The surface that this nanobody covers on its target, an SCD domain-containing protein from Percomorphaceae, is built mainly from helices, with adjoining loops at its edges. Aromatic side chains lie there among aspartates, lysines and arginines.

The target sequence, which may be one domain of the protein, is: MFLECVRKPEAKINLYVWSSDVHPEIRSICAEELGRWMRLYSSVFLNDTYLKYMDWMSYDKIPDVRLKCVLGLQSLYGDPIVLPHLDLFTSRFKDRMISMTLDKDHEVALQTMKLLLLISK

The starting nanobody is: QVQLQESGGGLVQAGGSLRLSCAASGSNFSGRLFGWYRQAPGKEREFVATIFTLGSTDYADSVKGRFTISRDNAKNTVYLQMNSLKPEDTAVYYCAVLGPGGYLDEDGFEYWGQGTQVTVSS

The two are predicted to dock like this:
Amino acid sequence: MFLECVRKPEAKINLYVWSSDVHPEIRSICAEELGRWMRLYSSVFLNDTYLKYMDWMSYDKIPDVRLKCVLGLQSLYGDPIVLPHLDLFTSRFKDRMISMTLDKDHEVALQTMKLLLLISK
Amino acid sequence: QVQLQESGGGLVQAGGSLRLSCAASGSNFSGRLFGWYRQAPGKEREFVATIFTLGSTDYADSVKGRFTISRDNAKNTVYLQMNSLKPEDTAVYYCAVLGPGGYLDEDGFEYWGQGTQVTVSS
């Protein structure tokens, strides 16, 4: 259900819960696609409704889901068209991103450090 | 290190309300995920509510519509407003917070409060 909605960016997602009923591999794909759609279709997807899913997925128990979330954020902060729309999100989420530099998964921690360096530019 | 202190528990009549508070000490309060759990005598500890970094919330089905979790980052405090209380809500309520780099499941909650007793009389 969630994956189907992410693959069709014009469709609205009415179902909430990805983590309770969805295989980890599918959750990882959804995290990757959400980041991609927020960059490519920012007028539709770059808002609090969809940013809350990035928040939720940053806490997923599977490291690849958290990794895709961090990589998606890197893509947003690296896009000069998108970047000016991230100020409020940054102020609210920066402390979580700092916390993720201590993630038990080495790749998540490394990519979060790179994300923070990108944001500091 | 994070220390959590719950308060606001007590005895209340069925249909009544209580507001639990969880005062947190330690760094990076706003970047942490907090949850409320409860444990009735002889039962396993169960999930009640979670509040995420951006303020989204999740609830156990048994409390949806009656309980509201919220946070005040300026006061380093998490709240659980409990309305329409029922005798089956009787339990010790625990505030919990994820460790640094933690993730959402019970094993990821590294720091726990001492608990506050809520008793709902019929």

Residues are numbered sequentially along each chain, not by an antibody scheme. Every structure and every effect on binding described here comes from computation rather than experiment.

At the start, the binder's CDR1 loop hydrogen-bonds to target D95 and Y59. CDR2 lies across target D55, W56 and Y59 and reaches F89, R92 and F93, while CDR3 meets target residues including Y59, K61, R96 and S99.

The first variant, R32->K/L98->A, changes a CDR1 arginine that grazes target Y59 and a CDR3 leucine that rests against the same ring. What the pair produces is tighter predicted binding, and it becomes the running best. K32 still only grazes Y59, A98 has no lasting contact, and binder G101 and G102 lose their hydrogen bonds to target S99 and R96. In exchange, binder D105 forms a salt bridge with target K61, and binder F52 and S56 reach target D55 and K52, respectively. The smaller alanine may let CDR3 settle differently, though neither substitution can be credited alone.

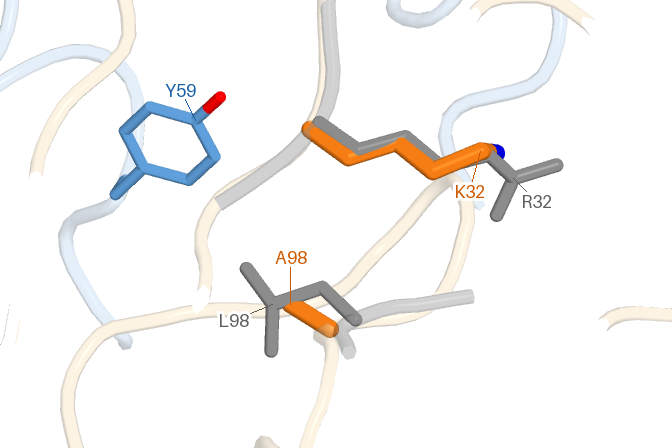
R32->K/L98->A is shown beside target Y59, with old side chains in gray, new ones in orange and target residues in blue. These views use one predicted model apiece and draw its polar contacts as dashes; a bond that most other predictions lack is treated as absent in the text.

T53->S/L54->P alters two CDR2 residues. Binder T53 hydrogen-bonds to target D55 and Y59 and touches F93 and R96, while binder L54 lies among target L51, D55, F89, R92 and F93, its backbone bonded to D55 and R92. The likely effect is that modelled binding gets much weaker. No reliable bound arrangement emerges. Proline lacks the backbone NH that could donate a bond to D55, and serine lacks threonine's methyl group, so both bonding and packing may suffer.

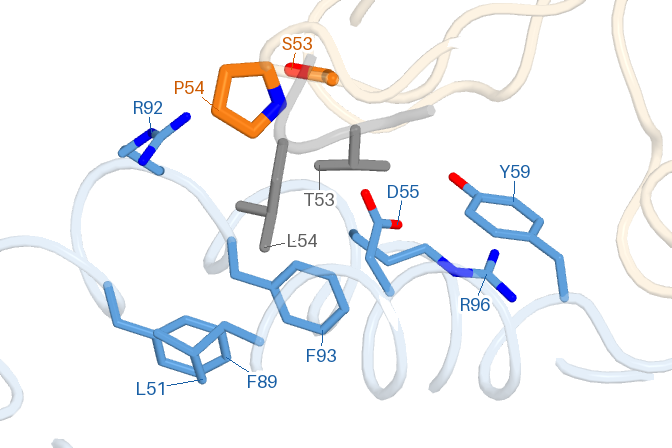
T53->S/L54->P is laid onto the earlier design's pose, near target D55, Y59, F89, R92 and F93.

F52->Y/L54->F enlarges that same leucine and adds a hydroxyl to binder F52, which lies against target D55, W56 and Y59. Once this variant is considered, binding is expected to decrease sharply relative to the running best. The binder cannot be placed with confidence. Crowding is a plausible cause, since both side chains grow where CDR2 already sits close to the target.

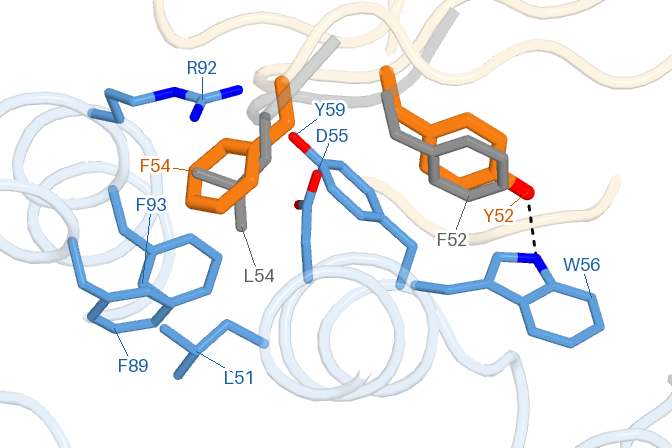
F52->Y/L54->F is shown with target D55, W56, Y59, F89 and F93.

L33->W/G102->S replaces a CDR1 leucine that leans on target Y59 and a CDR3 glycine that only brushes target Y59 and R96. In this variant, the predicted bond with the target is far weaker than in the running best. There is no dependable structure to inspect, but tryptophan may be too bulky beside Y59, or serine may restrict a turn that glycine permits.

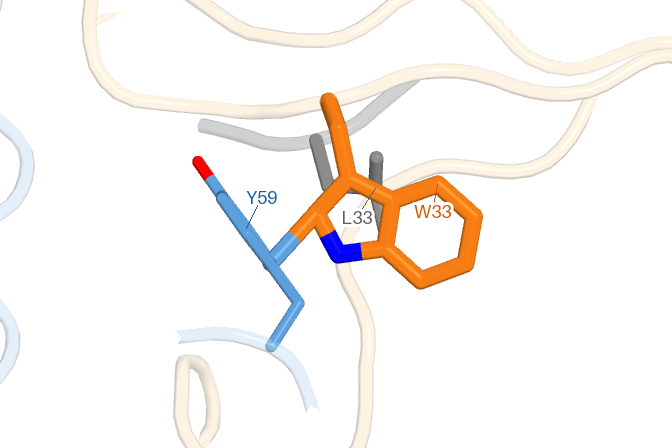
L33->W is shown next to target Y59.

K32->N/F52->L removes the charge from a binder residue at the fringe of target Y59 and exchanges the ring lying on target D55, W56 and Y59 for a branched aliphatic group. What these substitutions produce is tighter computed binding, and both are carried forward in the new running best. N32 remains marginal, and L52 keeps all three partners. Binder L54 now touches target K52 instead of L51, while binder S56 loses K52. Leucine may fit the aromatic surface more easily, or shedding a positive charge may suit a site rich in lysine and arginine; the variant does not separate the two.

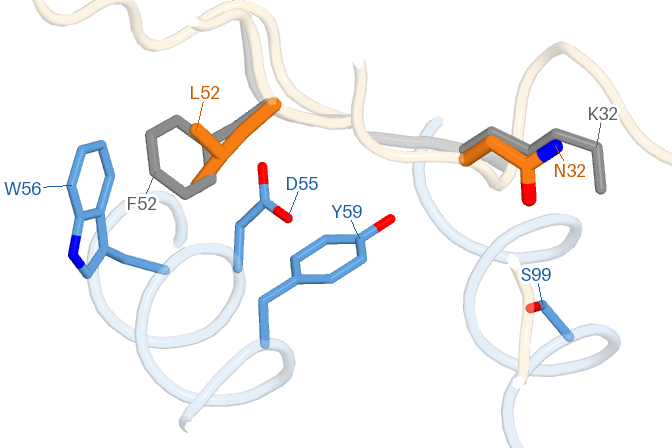
K32->N/F52->L is shown with target D55, W56, Y59 and S99.

N28->S/E106->D shortens two binder residues: N28, which touches target D95 and hydrogen-bonds to its backbone, and E106 in CDR3, which has no regular partner. The likely effect is that predicted binding gets weaker. Neither new residue holds a contact. Despite some gains elsewhere, binder T53 loses target R96, and binder D107 loses a salt bridge to target K61. Serine is probably too short to reach D95, although D106 could also disturb its loop.

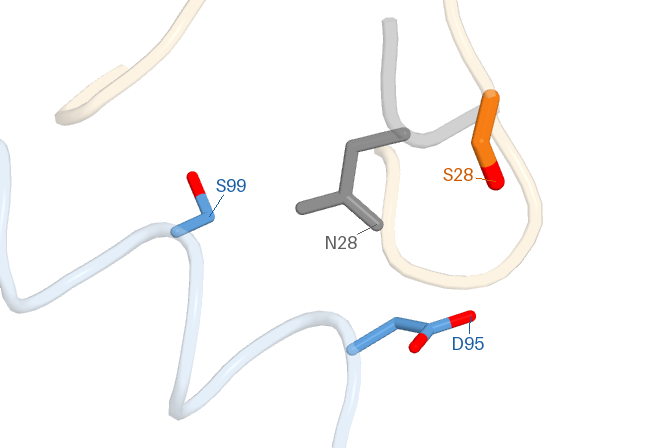
N28->S is shown near target D95 and S99.

S56->T/E106->D pairs the same CDR3 substitution with an added methyl group on binder S56, which rests on target W56. Binding is expected to decrease relative to the running best. T56 still meets W56, D106 stays unengaged, and binder D105 gains packing against target K61, so the contacts do not explain the decline. E106->D is common to this variant and the previous one and may carry a cost of its own.

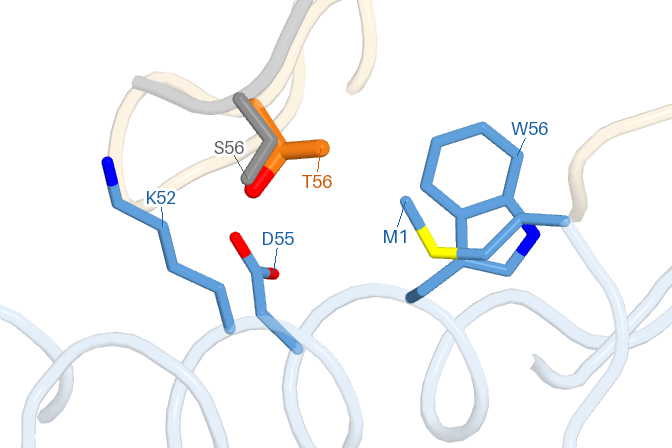
S56->T is shown with target M1, K52, D55 and W56.

L33->K/L54->Q makes two binder leucines polar. L33 lies against target Y59 and bonds to it through the backbone, and L54 sits among target K52, D55, F89, R92 and F93. In this variant, the modelled association is far weaker than in the running best, and no convincing complex forms. Burying a charge or an amide against aromatic rings probably costs more in lost hydration than it returns.

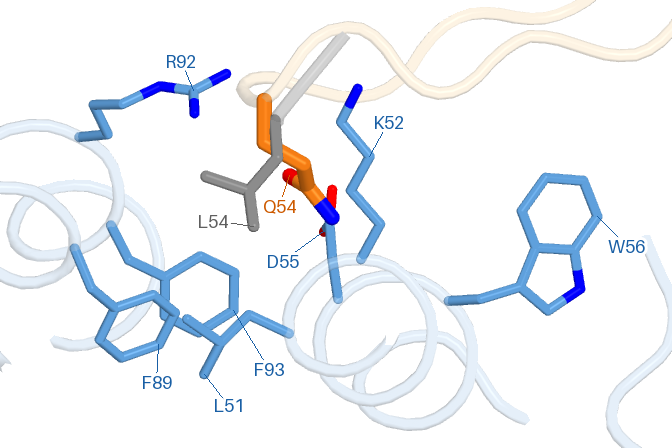
L54->Q is overlaid on the earlier design's pose, among target K52, D55, F89, R92 and F93.

L33->T/S56->F puts a small polar residue in place of the leucine on target Y59, and a large ring in place of the serine on target W56. What this produces is much weaker predicted binding. T33 keeps the leucine's contacts and even adds a hydrogen bond to Y59, but F56 scarcely reaches W56, and binder L54 loses target F89. This suggests that the phenylalanine unsettles CDR2, though threonine may contribute to the loss.

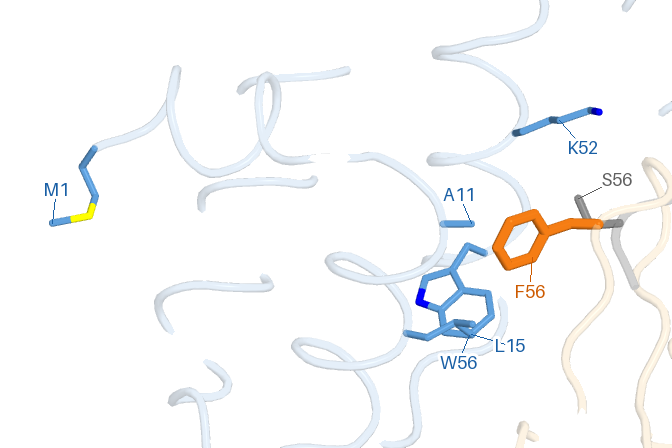
S56->F is shown with target M1, A11, L15, K52 and W56.

L33->Y/L52->P changes two binder leucines that share target Y59, the second also touching target D55 and W56. The likely effect is that computed binding gets much weaker. The binder's position becomes uncertain. Proline may distort the strand leading into CDR2, and tyrosine may crowd Y59.

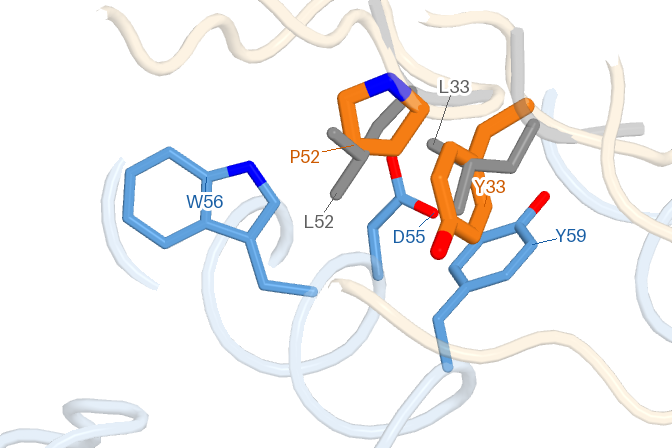
L33->Y/L52->P is shown beside target D55, W56 and Y59.

L52->F/T53->G restores phenylalanine over target D55, W56 and Y59, and deletes the threonine side chain that bonds to target Y59 and touches F93 and R96. With both substitutions made, binding is expected to fall far below that of the running best. F52 meets W56 and Y59, but G53 retains only a faint contact with D55. Binder N28 also lets go of target D95, and binder L54 of target F89. Since phenylalanine is accommodated in earlier designs, much of the damage plausibly comes from glycine, which removes contacts and loosens the loop.

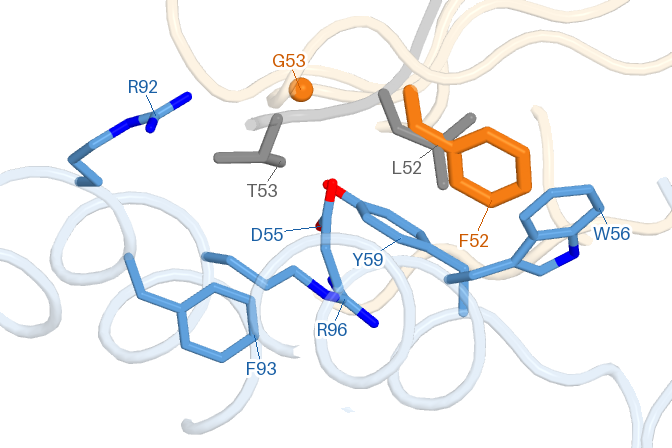
L52->F/T53->G is shown with target D55, W56, Y59, F93 and R96.

S56->N/G101->Y enlarges the serine on target W56 and a CDR3 glycine that skims target K104. In this variant, the predicted hold on the target is far weaker than in the running best. The binder shifts: N56 meets target K52, Y101 finds no stable partner, and framework residue F47 comes against target N14 and Y16. Binder N28 loses target D95, and binder L52 loses target Y59. The added bulk may displace the loops, with the new contacts failing to compensate.

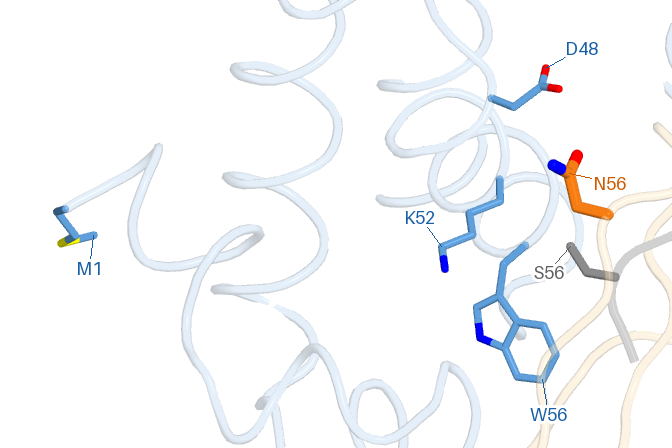
S56->N is shown near target M1, D48, K52 and W56.

L33->A/A98->L trims the CDR1 leucine on target Y59 and returns leucine to CDR3, where alanine has no steady contact. What the exchange produces is essentially unaltered predicted binding, so the running best stays. A33 keeps both the backbone bond and the packing with Y59, and L98 joins it on that ring. Binder G101 and G102 regain bonds to target S99 and R96, while the salt bridges from binder D105 and D107 to target K61 and from binder E110 to target K104 disappear. CDR3 appears to trade one set of polar contacts for another, and L98 may replace the bulk lost at position 33.

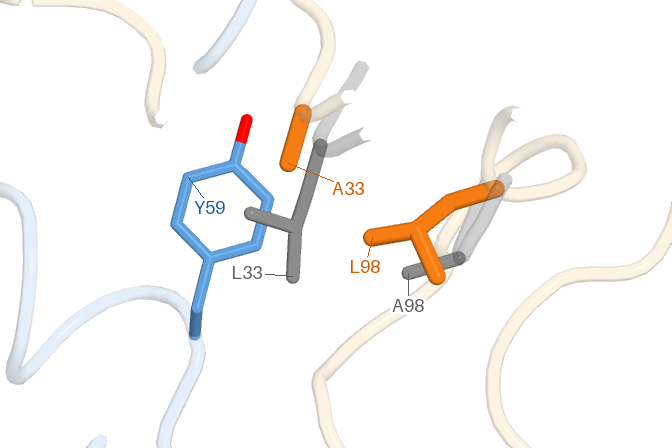
L33->A/A98->L is shown around target Y59.

D58->T/L104->A changes two binder residues that touch target W56, one from CDR2 and one from CDR3; L104 also shares a backbone hydrogen bond with target Y59. The likely effect is that modelled binding gets much weaker. A104 preserves that bond, but neither new side chain reaches W56, and binder L52 loses Y59. Uncovering the broad tryptophan ring is a reasonable explanation.

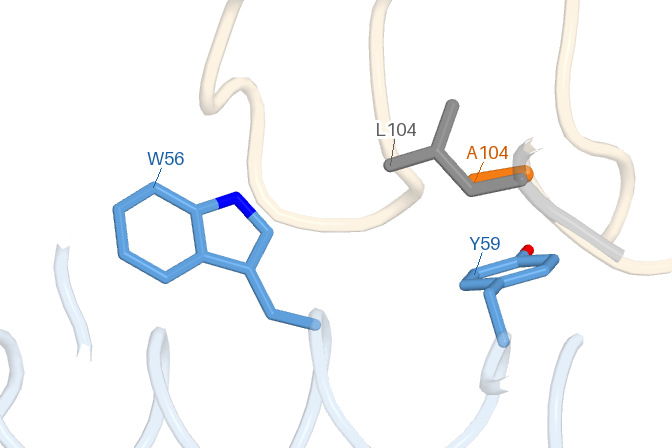
L104->A is shown with target W56 and Y59.

N28->S/L52->R shortens the asparagine bonded to target D95 and puts a charge in place of the leucine on target D55, W56 and Y59. Once this variant is considered, binding is expected to decrease greatly. S28 hardly meets D95. R52 keeps the leucine's three partners but forms no salt bridge with D55, while binder L104 loses W56 and binder D107 its bridge to target K61. The drop exceeds that of the other N28->S variant, suggesting that a long, charged side chain is poorly accommodated here.

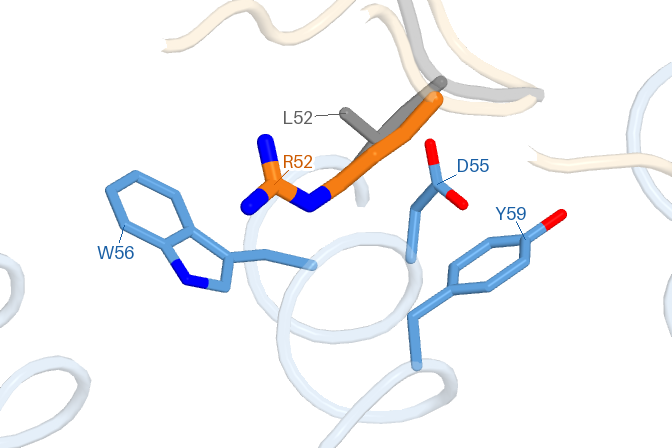
L52->R is shown against target D55, W56 and Y59.

L33->D/P100->K introduces charges at the leucine on target Y59 and at a CDR3 proline that touches target L102. In this variant, the computed bond with the target is far weaker than in the running best, and no trustworthy placement is found. Aspartate is probably costly to bury against a ring, while lysine may both relax the loop and be repelled by nearby basic residues.

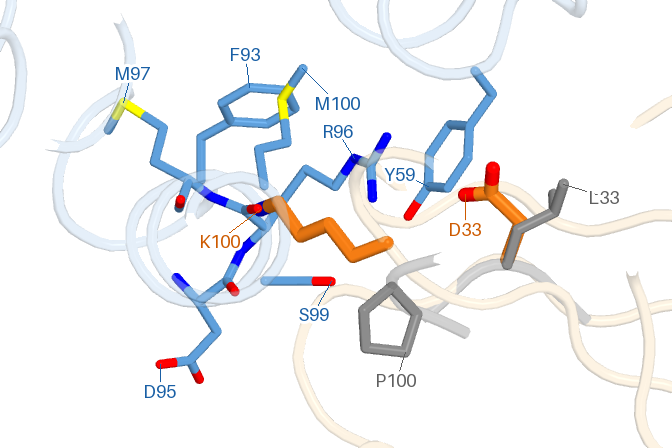
L33->D/P100->K is laid onto the earlier design's pose, near target Y59, D95, R96, S99 and M100.

The best design overall is therefore the one formed by adding K32->N/F52->L to the first variant. It differs from the start by R32->N/F52->L/L98->A, has a confidently modelled interface, and is predicted to bind far better than the starting nanobody.

Its sequence is: QVQLQESGGGLVQAGGSLRLSCAASGSNFSGNLFGWYRQAPGKEREFVATILTLGSTDYADSVKGRFTISRDNAKNTVYLQMNSLKPEDTAVYYCAVAGPGGYLDEDGFEYWGQGTQVTVSS

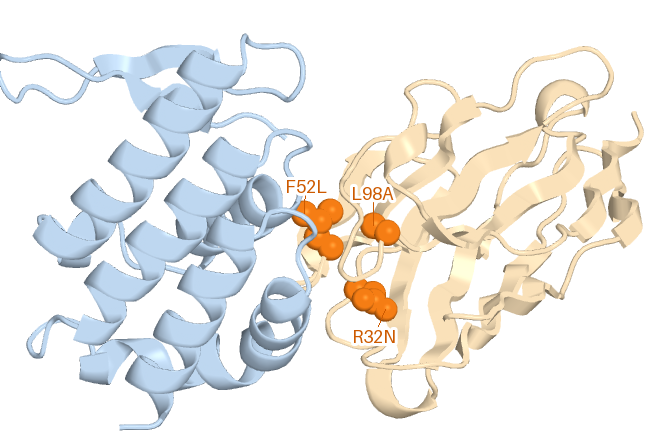
The whole final complex is shown with the target in pale blue, the binder in pale orange and the side chains that differ from the start as orange spheres.

The predictions favor a binder that covers target W56, Y59, F89 and F93 with moderately sized nonpolar side chains and secures the edges with polar contacts, although paired substitutions leave each individual preference an inference. CDR2 carries the center, with leucine at 52, threonine at 53 to bond with target Y59, and leucine at 54, its backbone free to bond with target D55 and R92. A small serine at binder position 56, together with D58 and L104, covers target W56. In CDR1, N28 and S30 hold target D95, a neutral asparagine serves at 32, and position 33 suits leucine, or alanine when leucine occupies 98. With alanine at 98, the binder's acidic D105, D107 and E110 can pair with target K61 and K104. The predictions disfavor variants that put large rings or charges at binder position 33, proline or arginine at 52, a replacement for leucine at 54 or extra bulk at 56, as well as those that shorten N28, T53 or L104.